The starting design is an antibody Fv, with a heavy chain (HC) and a light chain (LC), set against ferredoxin.

Target: MGAKVRIDRDTCIGCGACTALVPSFFEQNPDDGKAQVTEKYRSGGDPASGDVPDELLNDVKSAAEGCPVSAIKVEE

Starting design: VH: EVQLVESGGGLVQPGGSLRLSCAASGFTLSEYIMHWVRQAPGKGLEWVASIYTLGGNTYYADSVKGRFTISADTSKNTAYLQMNSLRAEDTAVYYCARNHKRYLDYWGQGTLVTVSS VL: DIQMTQSPSSLSASVGDRVTITCRASQRVNEFSKVAWYQQKPGKAPKLLIYSDSTLQSGVPSRFSGSRSGTDFTLTISSLQPEDFATYYCQQLSSGNIWTFGQGTKVEIK

Co-folded model of the target and the binder:
């Protein structure tokens, strides 16, 4: 375990791109449509924070790069 | 090679309507956020509206909500701004711009909208 | 909403001068609060100079630089050239999906 994700949910546009690319890690919050981390990978129950397993790291990085407003940060 | 060309501006009376077009070339409109930004004579830049073209998500400044509609036709590689119930304070040069990672990396040359009796 | 306040609103400078323009965000900032800078000459469209606080857009001369300290974002022109007399705007994406511009700073010939 080495990589962390943070999502800026305040500026997320709710486009669904990250959710479509990595559905095991990202989901749309049903109330606001904005991206959040799935419960399995959530850090401390925070929907804006996640722990990235090694097998998902490349896909999560791709989702972050593909975000049209750069609302996803991956820290290694 | 990236170009944005606005058209459709002109003189219109208060309460009237105009439709602005932003024809894109050198890139495909899909997967981009497109913006309309306006500038009243002698004033600064004011963001007006945005559209994420792939998903159709739209966002508006409070000053134009309910009166303006942003849209896109990816088959024509063109974004639009439908402006209804126009007011004198809508007088401005209207620019379209392409989004890259929260920023507006390419701009058109603008089209003038004048709302006057 | 977040306001971006630029200072000064205008300045006069000579060719060769070092020019500094500051943009201040009205709310606290986080790791996502990145700023872009645009140059606009009279009668022309704005042009992106700097994005992500400090990264130069392709084709922009190295005399332009950007930096950040807390809620203050700074554009610096190290040695002003004749073509740099223009109005400069900062911009960020604010909460609520609002693209917010500063009021502008006009750089004039002294």
């Amino acid at each position: 375990m080495g990589a962390k994700v943070r999502i800026d949910r305040d500026t997320c546009i709710g486009c669904g791109a990250c959710t479509a690319l990595v559905p095991s890690f990202f989901e749309q919050n049903p109330d606001d449509g904005k991206a959040q981390v799935t419960e399995k990978y959530r850090s401390g129950g925070d929907p804006a924070s996640g722990d990235v397993p090694d097998e998902l790291l490349n896909d999560v990085k791709s989702a972050a790069e593909g975000c049209p407003v750069s609302a996803i940060k991956v820290e290694e | 090679e990236v170009q944005l060309v606005e058209s459709g501006g002109g003189l219109v009376q208060p309460g009237g309507s105009l439709r602005l077009s932003c024809a894109a070339s050198g890139f495909t409109l899909s997967e981009y956020i497109m913006h309309w930004v306006r500038q009243a004579p002698g004033k600064g830049l004011e963001w007006v509206a945005s559209i994420y073209t792939l998903g159709g998500n739209t966002y508006y400044a409070d000053s134009v909500k309910g009166r303006f509609t942003i849209s896109a036709d990816t088959s024509k590689n063109t974004a639009y701004l439908q402006m209804n119930s126009l007011r004198a304070e809508d007088t401005a040069v209207y620019y379209c711009a392409r989004n890259h990672k929260r920023y507006l990396d390419y701009w058109g040359q603008g089209t003038l909208v004048t709302v006057s009796s | 909403d977040i306001q971006m306040t630029q200072s000064p609103s205008s300045l006069s400078a000579s060719v060769g001068d070092r020019v500094t323009i500051t943009c201040r965000a009205s709310q606290r900032v986080n790791e996502f609060s990145k700023v872009a800078w645009y140059q606009q000459k009279p009668g022309k469209a704005p042009k992106l100079l700097i994005y992500s606080d400090s990264t130069l857009q392709s084709g922009v001369p190295s005399r332009f630089s950007g930096s950040r300290s807390g809620t203050d974002f700074t554009l610096t022109i190290s040695s002003l050239q004749p073509e740099d007399f223009a109005t400069y705007y900062c911009q960020q994406l604010s909460s609520g999906n609002i693209w917010t511009f500063g009021q502008g700073t006009k750089v004039e010939i002294k």

Every structure and outcome here comes from computation, and no affinity has been measured. Numbering runs sequentially along each chain. Binder residues are marked HC or LC, and unmarked residues are the target's.

The Fv sits mainly over two target loops. HC I33, Y52 and Y59 gather around I13, while HC N99 and K101 hydrogen-bond to backbone between E65 and P68. HC R102 forms a salt bridge with D8, as LC E31 does with R6. LC F32 lies across the neighboring strands, and CDR-L3 follows D10 through I13.

Could N to V at HC position 57, with S to T at LC position 94, boost predicted binding?

Result: Yes, predicted binding improves, and this becomes the working design. Old and new residues alike only graze the target, HC 57 in CDR-H2 at I13, G14 and C15, and LC 94 at T11. HC K101 gains contact with S70. Valine may suit the greasy I13 neighborhood, but neither substitution is tested alone.

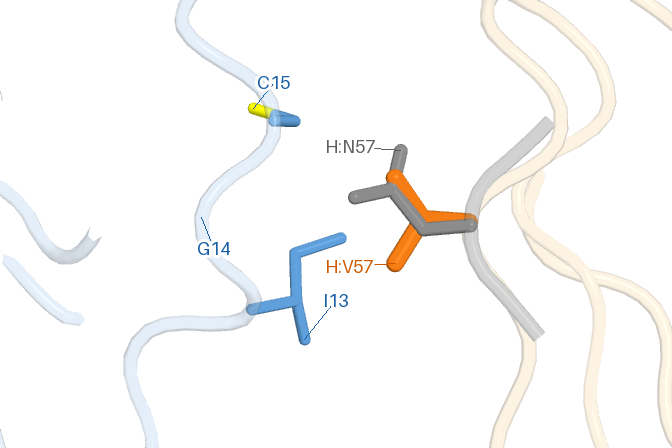
HC N to V at position 57 near I13, G14 and C15, with the old side chain gray, the new orange and target residues blue. Dashes in these pictures mark polar contacts in a single prediction; the discussion ignores those that don't recur across predictions.

What is your call on Y to L at HC position 52 with Y to S at HC position 59: keep, cut or indifferent?

Result: Cut; predicted binding worsens sharply. HC Y52 covers I13, C15 and P68, while HC Y59 rests against I13 and hydrogen-bonds to its backbone. The mutant cannot be placed reliably, perhaps because smaller side chains leave this hydrophobic patch uncovered.

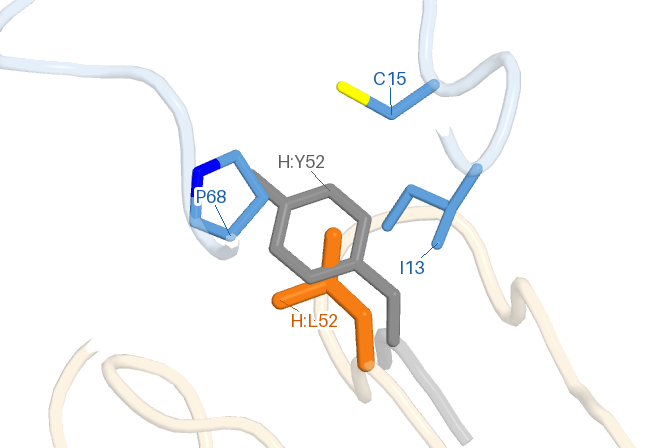
HC Y to L at position 52, with I13, C15 and P68.

Is the mutant with N to A at LC position 97 predicted to be a tighter or a looser binder?

Result: Much tighter, by prediction, and we carry it forward. Asparagine in CDR-L3 hydrogen-bonds to the backbone of T11 and C12, whereas alanine merely brushes D10, T11 and I13. The contacts don't explain the gain, though those bonds may not repay the cost of burying a polar amide.

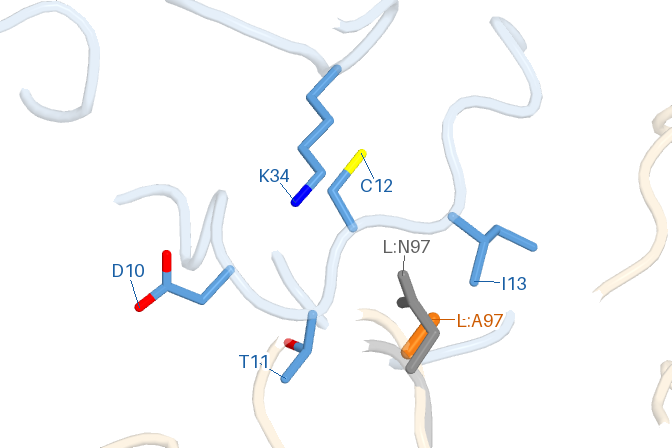
LC N to A at position 97, with D10 through I13 and K34.

Can you tell me whether T to N at LC position 55 improves computed affinity?

Result: No, predicted affinity holds about steady, so threonine stays. Neither residue keeps in contact with the target from this CDR-L2 position. HC R102 picks up contact with S70, to no evident benefit.

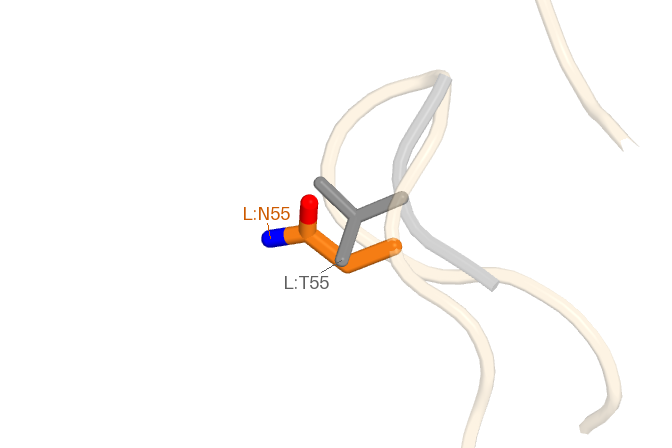
LC T to N at position 55, with no target residue close enough to draw.

Could N to D at LC position 30, with L to I at LC position 93, strengthen modelled binding?

Result: No, it is predicted to reduce binding greatly, and the model finds no convincing placement. LC N30 skims D8, which an aspartate might repel. LC L93 nestles against T11 and V69, where isoleucine's different branching might fit poorly. Either could be responsible.

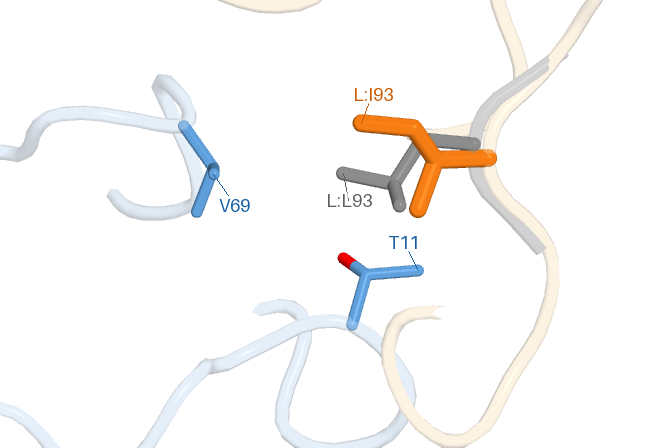
LC L to I at position 93, overlaid on the earlier pose, with T11 and V69.

Keep, cut or indifferent: E to D at LC position 31 with F to W at LC position 32?

Result: Cut; computed binding falls steeply, and the pose becomes uncertain. In CDR-L1, LC E31 pairs with R6 despite the nearby like charge of E75, and LC F32 spreads over R6, I7, D8, A71 and K73. Aspartate may fall short of R6, or tryptophan may overfill the site.

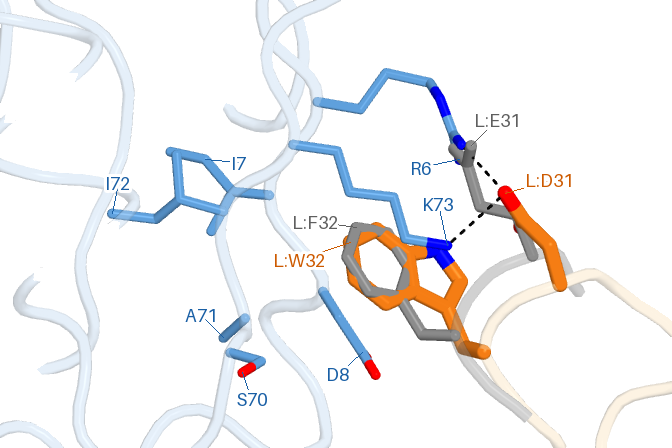
LC E to D at position 31 and F to W at position 32, with R6 through D8 and S70 through K73.

Is F to L at LC position 32, with W to T at LC position 99, expected to make a tighter or a looser binder?

Result: Far looser in the model, with no dependable pose. Leucine lacks the flat ring that lies on the strands, and threonine is much smaller than the tryptophan touching V69. Lost hydrophobic surface at either site is a plausible cause.

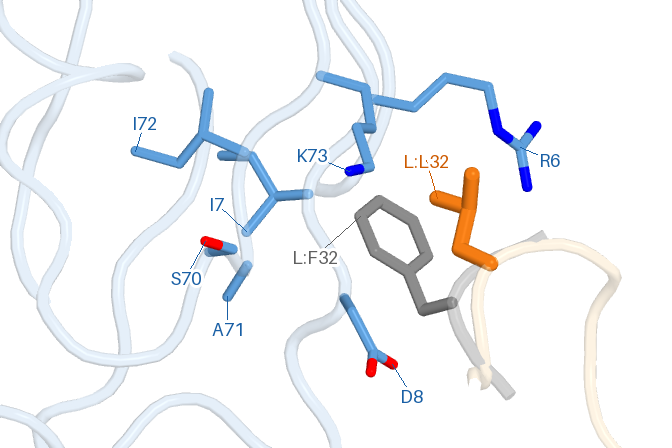
LC F to L at position 32, overlaid on the earlier pose, with R6 through D8 and S70 through K73.

Would R to S at HC position 102, with F to Y at LC position 32, improve computed affinity?

Result: No, predicted affinity drops sharply, and the placement is unresolved. From CDR-H3, arginine pairs with D8 and hydrogen-bonds to T11 and the backbone of V69 and S70. Serine cannot span that network, which could obscure any effect of tyrosine's added hydroxyl.

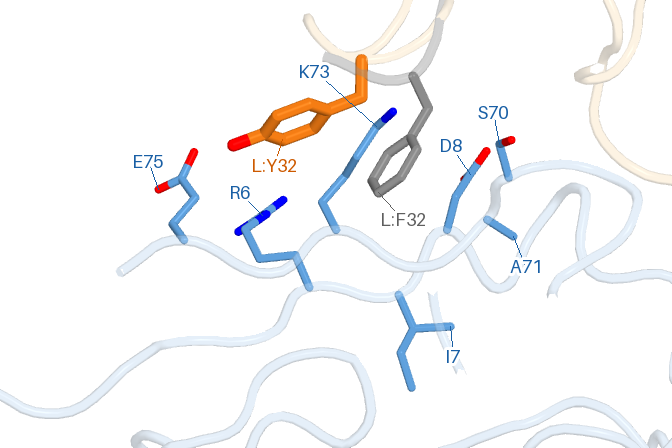
LC F to Y at position 32, overlaid on the earlier pose, with R6 through D8, S70, A71, K73 and E75.

Could I to V at HC position 33, with N to Q at HC position 99, boost predicted binding?

Result: No, it is expected to weaken binding greatly. Valine in CDR-H1 keeps isoleucine's contact with P68 but loses I13. Glutamine gives up asparagine's hydrogen bond to the P68 backbone, only grazing P68 and V69. Although HC R102 gains S70, LC L93 and W99 both lose V69, suggesting that small length changes disturb the wider fit.

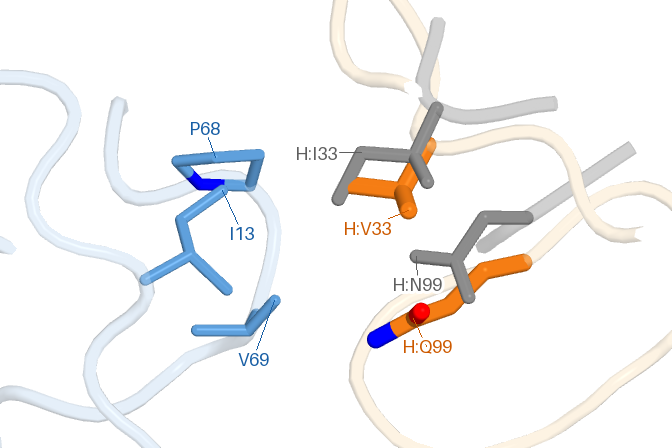
HC I to V at position 33 and N to Q at position 99, with I13, P68 and V69.

What is your call on N to Y at LC position 30?

Result: Cut; predicted binding is far worse, with no trustworthy pose. Asparagine's faint contact with D8 hardly explains this. Taken with the aspartate mutant, it suggests a site that prefers something small and neutral.

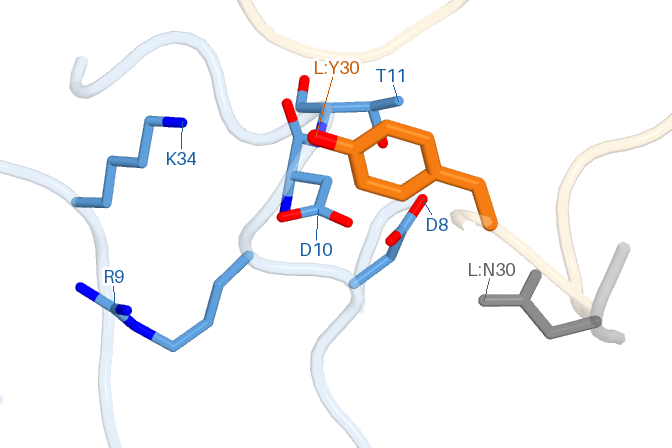
LC N to Y at position 30, overlaid on the earlier pose, with D8 through T11 and K34.

Is the mutant with R to H at HC position 102 predicted to be tighter or looser than the working design?

Result: Much looser, as modelled, and its position is uncertain. Histidine is shorter and mostly uncharged at neutral pH, so it probably cannot pair with D8 while also reaching T11, V69 and S70.

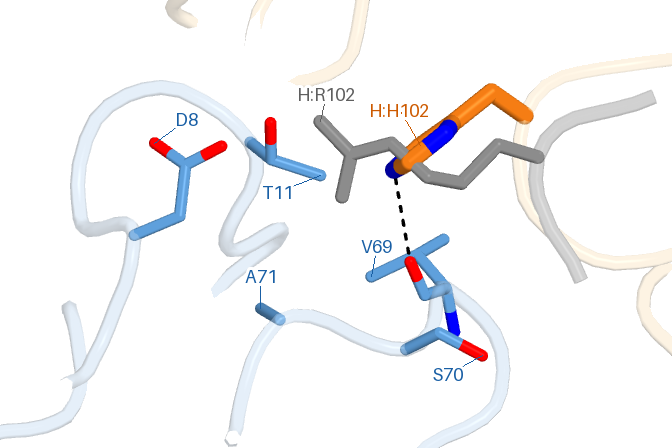
HC R to H at position 102, with D8, T11 and V69 through A71.

Does R to V at HC position 102 improve predicted affinity?

Result: No, computed affinity drops steeply, with no settled pose. Valine might mimic some of arginine's nonpolar contact with T11 and V69, but its side chain offers neither charge nor hydrogen bonds.

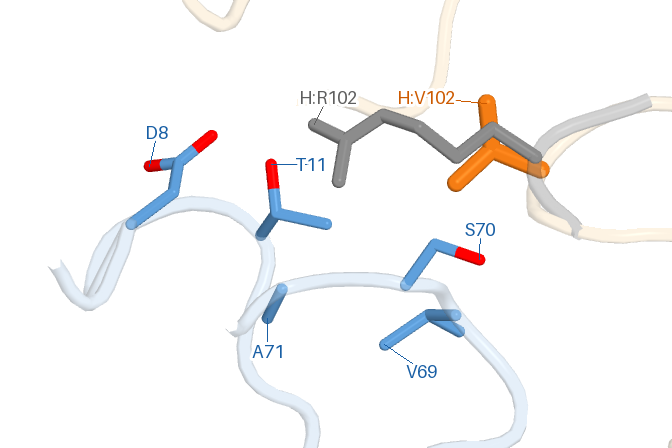
HC R to V at position 102, with D8, T11 and V69 through A71.

Could I to W at HC position 33, with R to W at HC position 102, strengthen modelled binding?

Result: No, it is predicted to reduce binding greatly, and no reliable complex emerges. One tryptophan may crowd I13 and P68, where isoleucine fits. The other, like every replacement for HC R102, lacks a long, positively charged arm for D8.

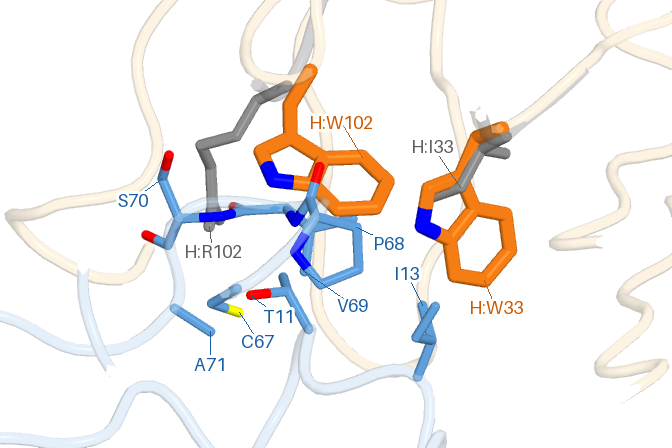
HC I to W at position 33 and R to W at position 102, overlaid on the earlier pose, with T11, I13 and C67 through A71.

Keep, cut or indifferent: H to N at HC position 100 with Y to H at HC position 103?

Result: Keep; predicted binding improves, giving a new working design. Neither position makes lasting target contact before or after, so contacts offer no explanation. The pair flanks HC K101 and R102 and might help shape CDR-H3.

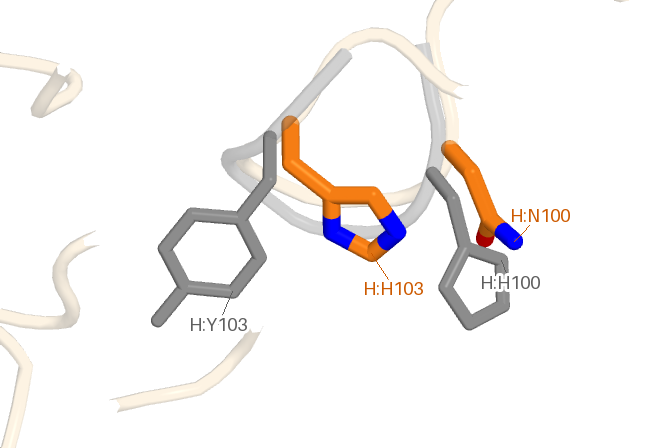
HC H to N at position 100 and Y to H at position 103, with no target residue close enough to draw.

Is the mutant with I to V at HC position 33 and G to K at LC position 96 expected to be tighter or looser?

Result: Looser, by prediction, so we set it aside. Lysine preserves glycine's backbone-to-backbone hydrogen bond with D10, and HC V57 gains C15. But HC V33 only skims I13 and P68. Thinner packing there may be the cost, though lysine could contribute.

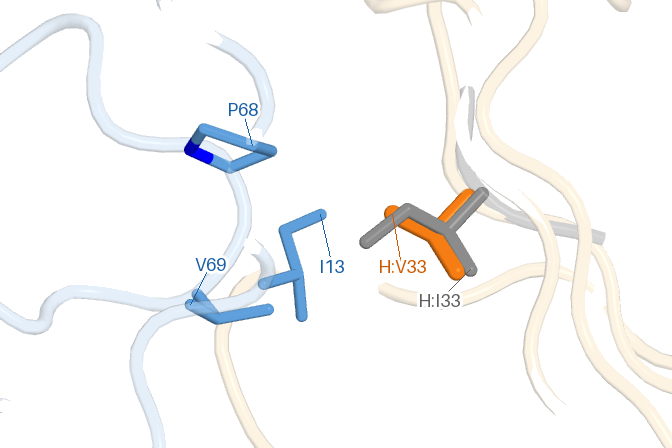
HC I to V at position 33, with I13, P68 and V69.

Can you say whether K to Y at HC position 101, with G to R at LC position 96, improves computed affinity?

Result: No, expected affinity drops sharply. HC K101 hydrogen-bonds to the backbone of both E65 and C67. Tyrosine keeps the E65 bond and contact with S70 but loses C67, and HC V57 slips off I13. LC R96 retains the D10 backbone bond. Lysine's charged tip may suit the carbonyls at this helix end, but the substitutions are not separated.

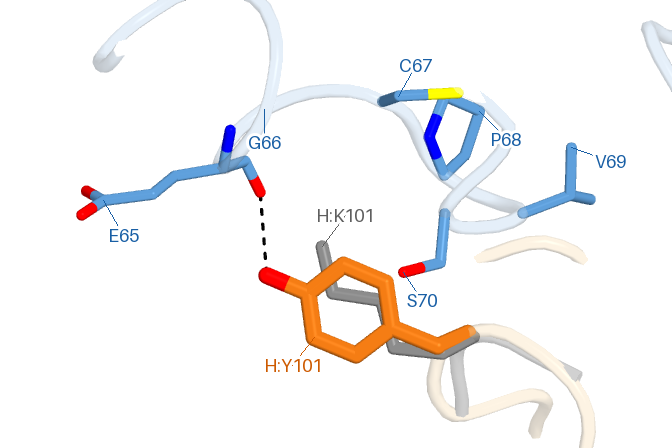
HC K to Y at position 101, with E65 through S70.

The best design overall carries HC V57, N100 and H103 with LC T94 and A97. It has a confidently modelled interface and is predicted to bind far better than the start.

Final design: VH: EVQLVESGGGLVQPGGSLRLSCAASGFTLSEYIMHWVRQAPGKGLEWVASIYTLGGVTYYADSVKGRFTISADTSKNTAYLQMNSLRAEDTAVYYCARNNKRHLDYWGQGTLVTVSS VL: DIQMTQSPSSLSASVGDRVTITCRASQRVNEFSKVAWYQQKPGKAPKLLIYSDSTLQSGVPSRFSGSRSGTDFTLTISSLQPEDFATYYCQQLTSGAIWTFGQGTKVEIK

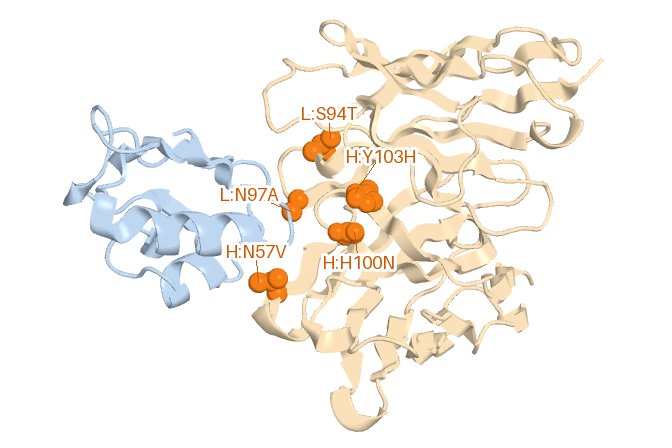
The whole final complex, with the target pale blue, the binder pale orange and side chains that differ from the start as orange spheres.

What does this target want? The predictions most clearly favor arginine at HC 102, linking D8, T11, V69 and S70, along with alanine at LC 97 and asparagine at LC 30.

On evidence from paired substitutions, they also favor isoleucine at HC 33 and tyrosines at HC 52 and 59 over the I13 and P68 patch, with valine at HC 57 alongside. Asparagine at HC 99 and lysine at HC 101 supply hydrogen bonds to backbone. Glutamate at LC 31 meets R6, phenylalanine at LC 32 covers the strands, and LC L93 and W99 enclose V69.

They disfavor shrinking or enlarging these fitted side chains, and adding positive charge at LC G96 shows no benefit in the pairs tried. The predicted gains come from modest substitutions around that core, even one that gives up hydrogen bonds.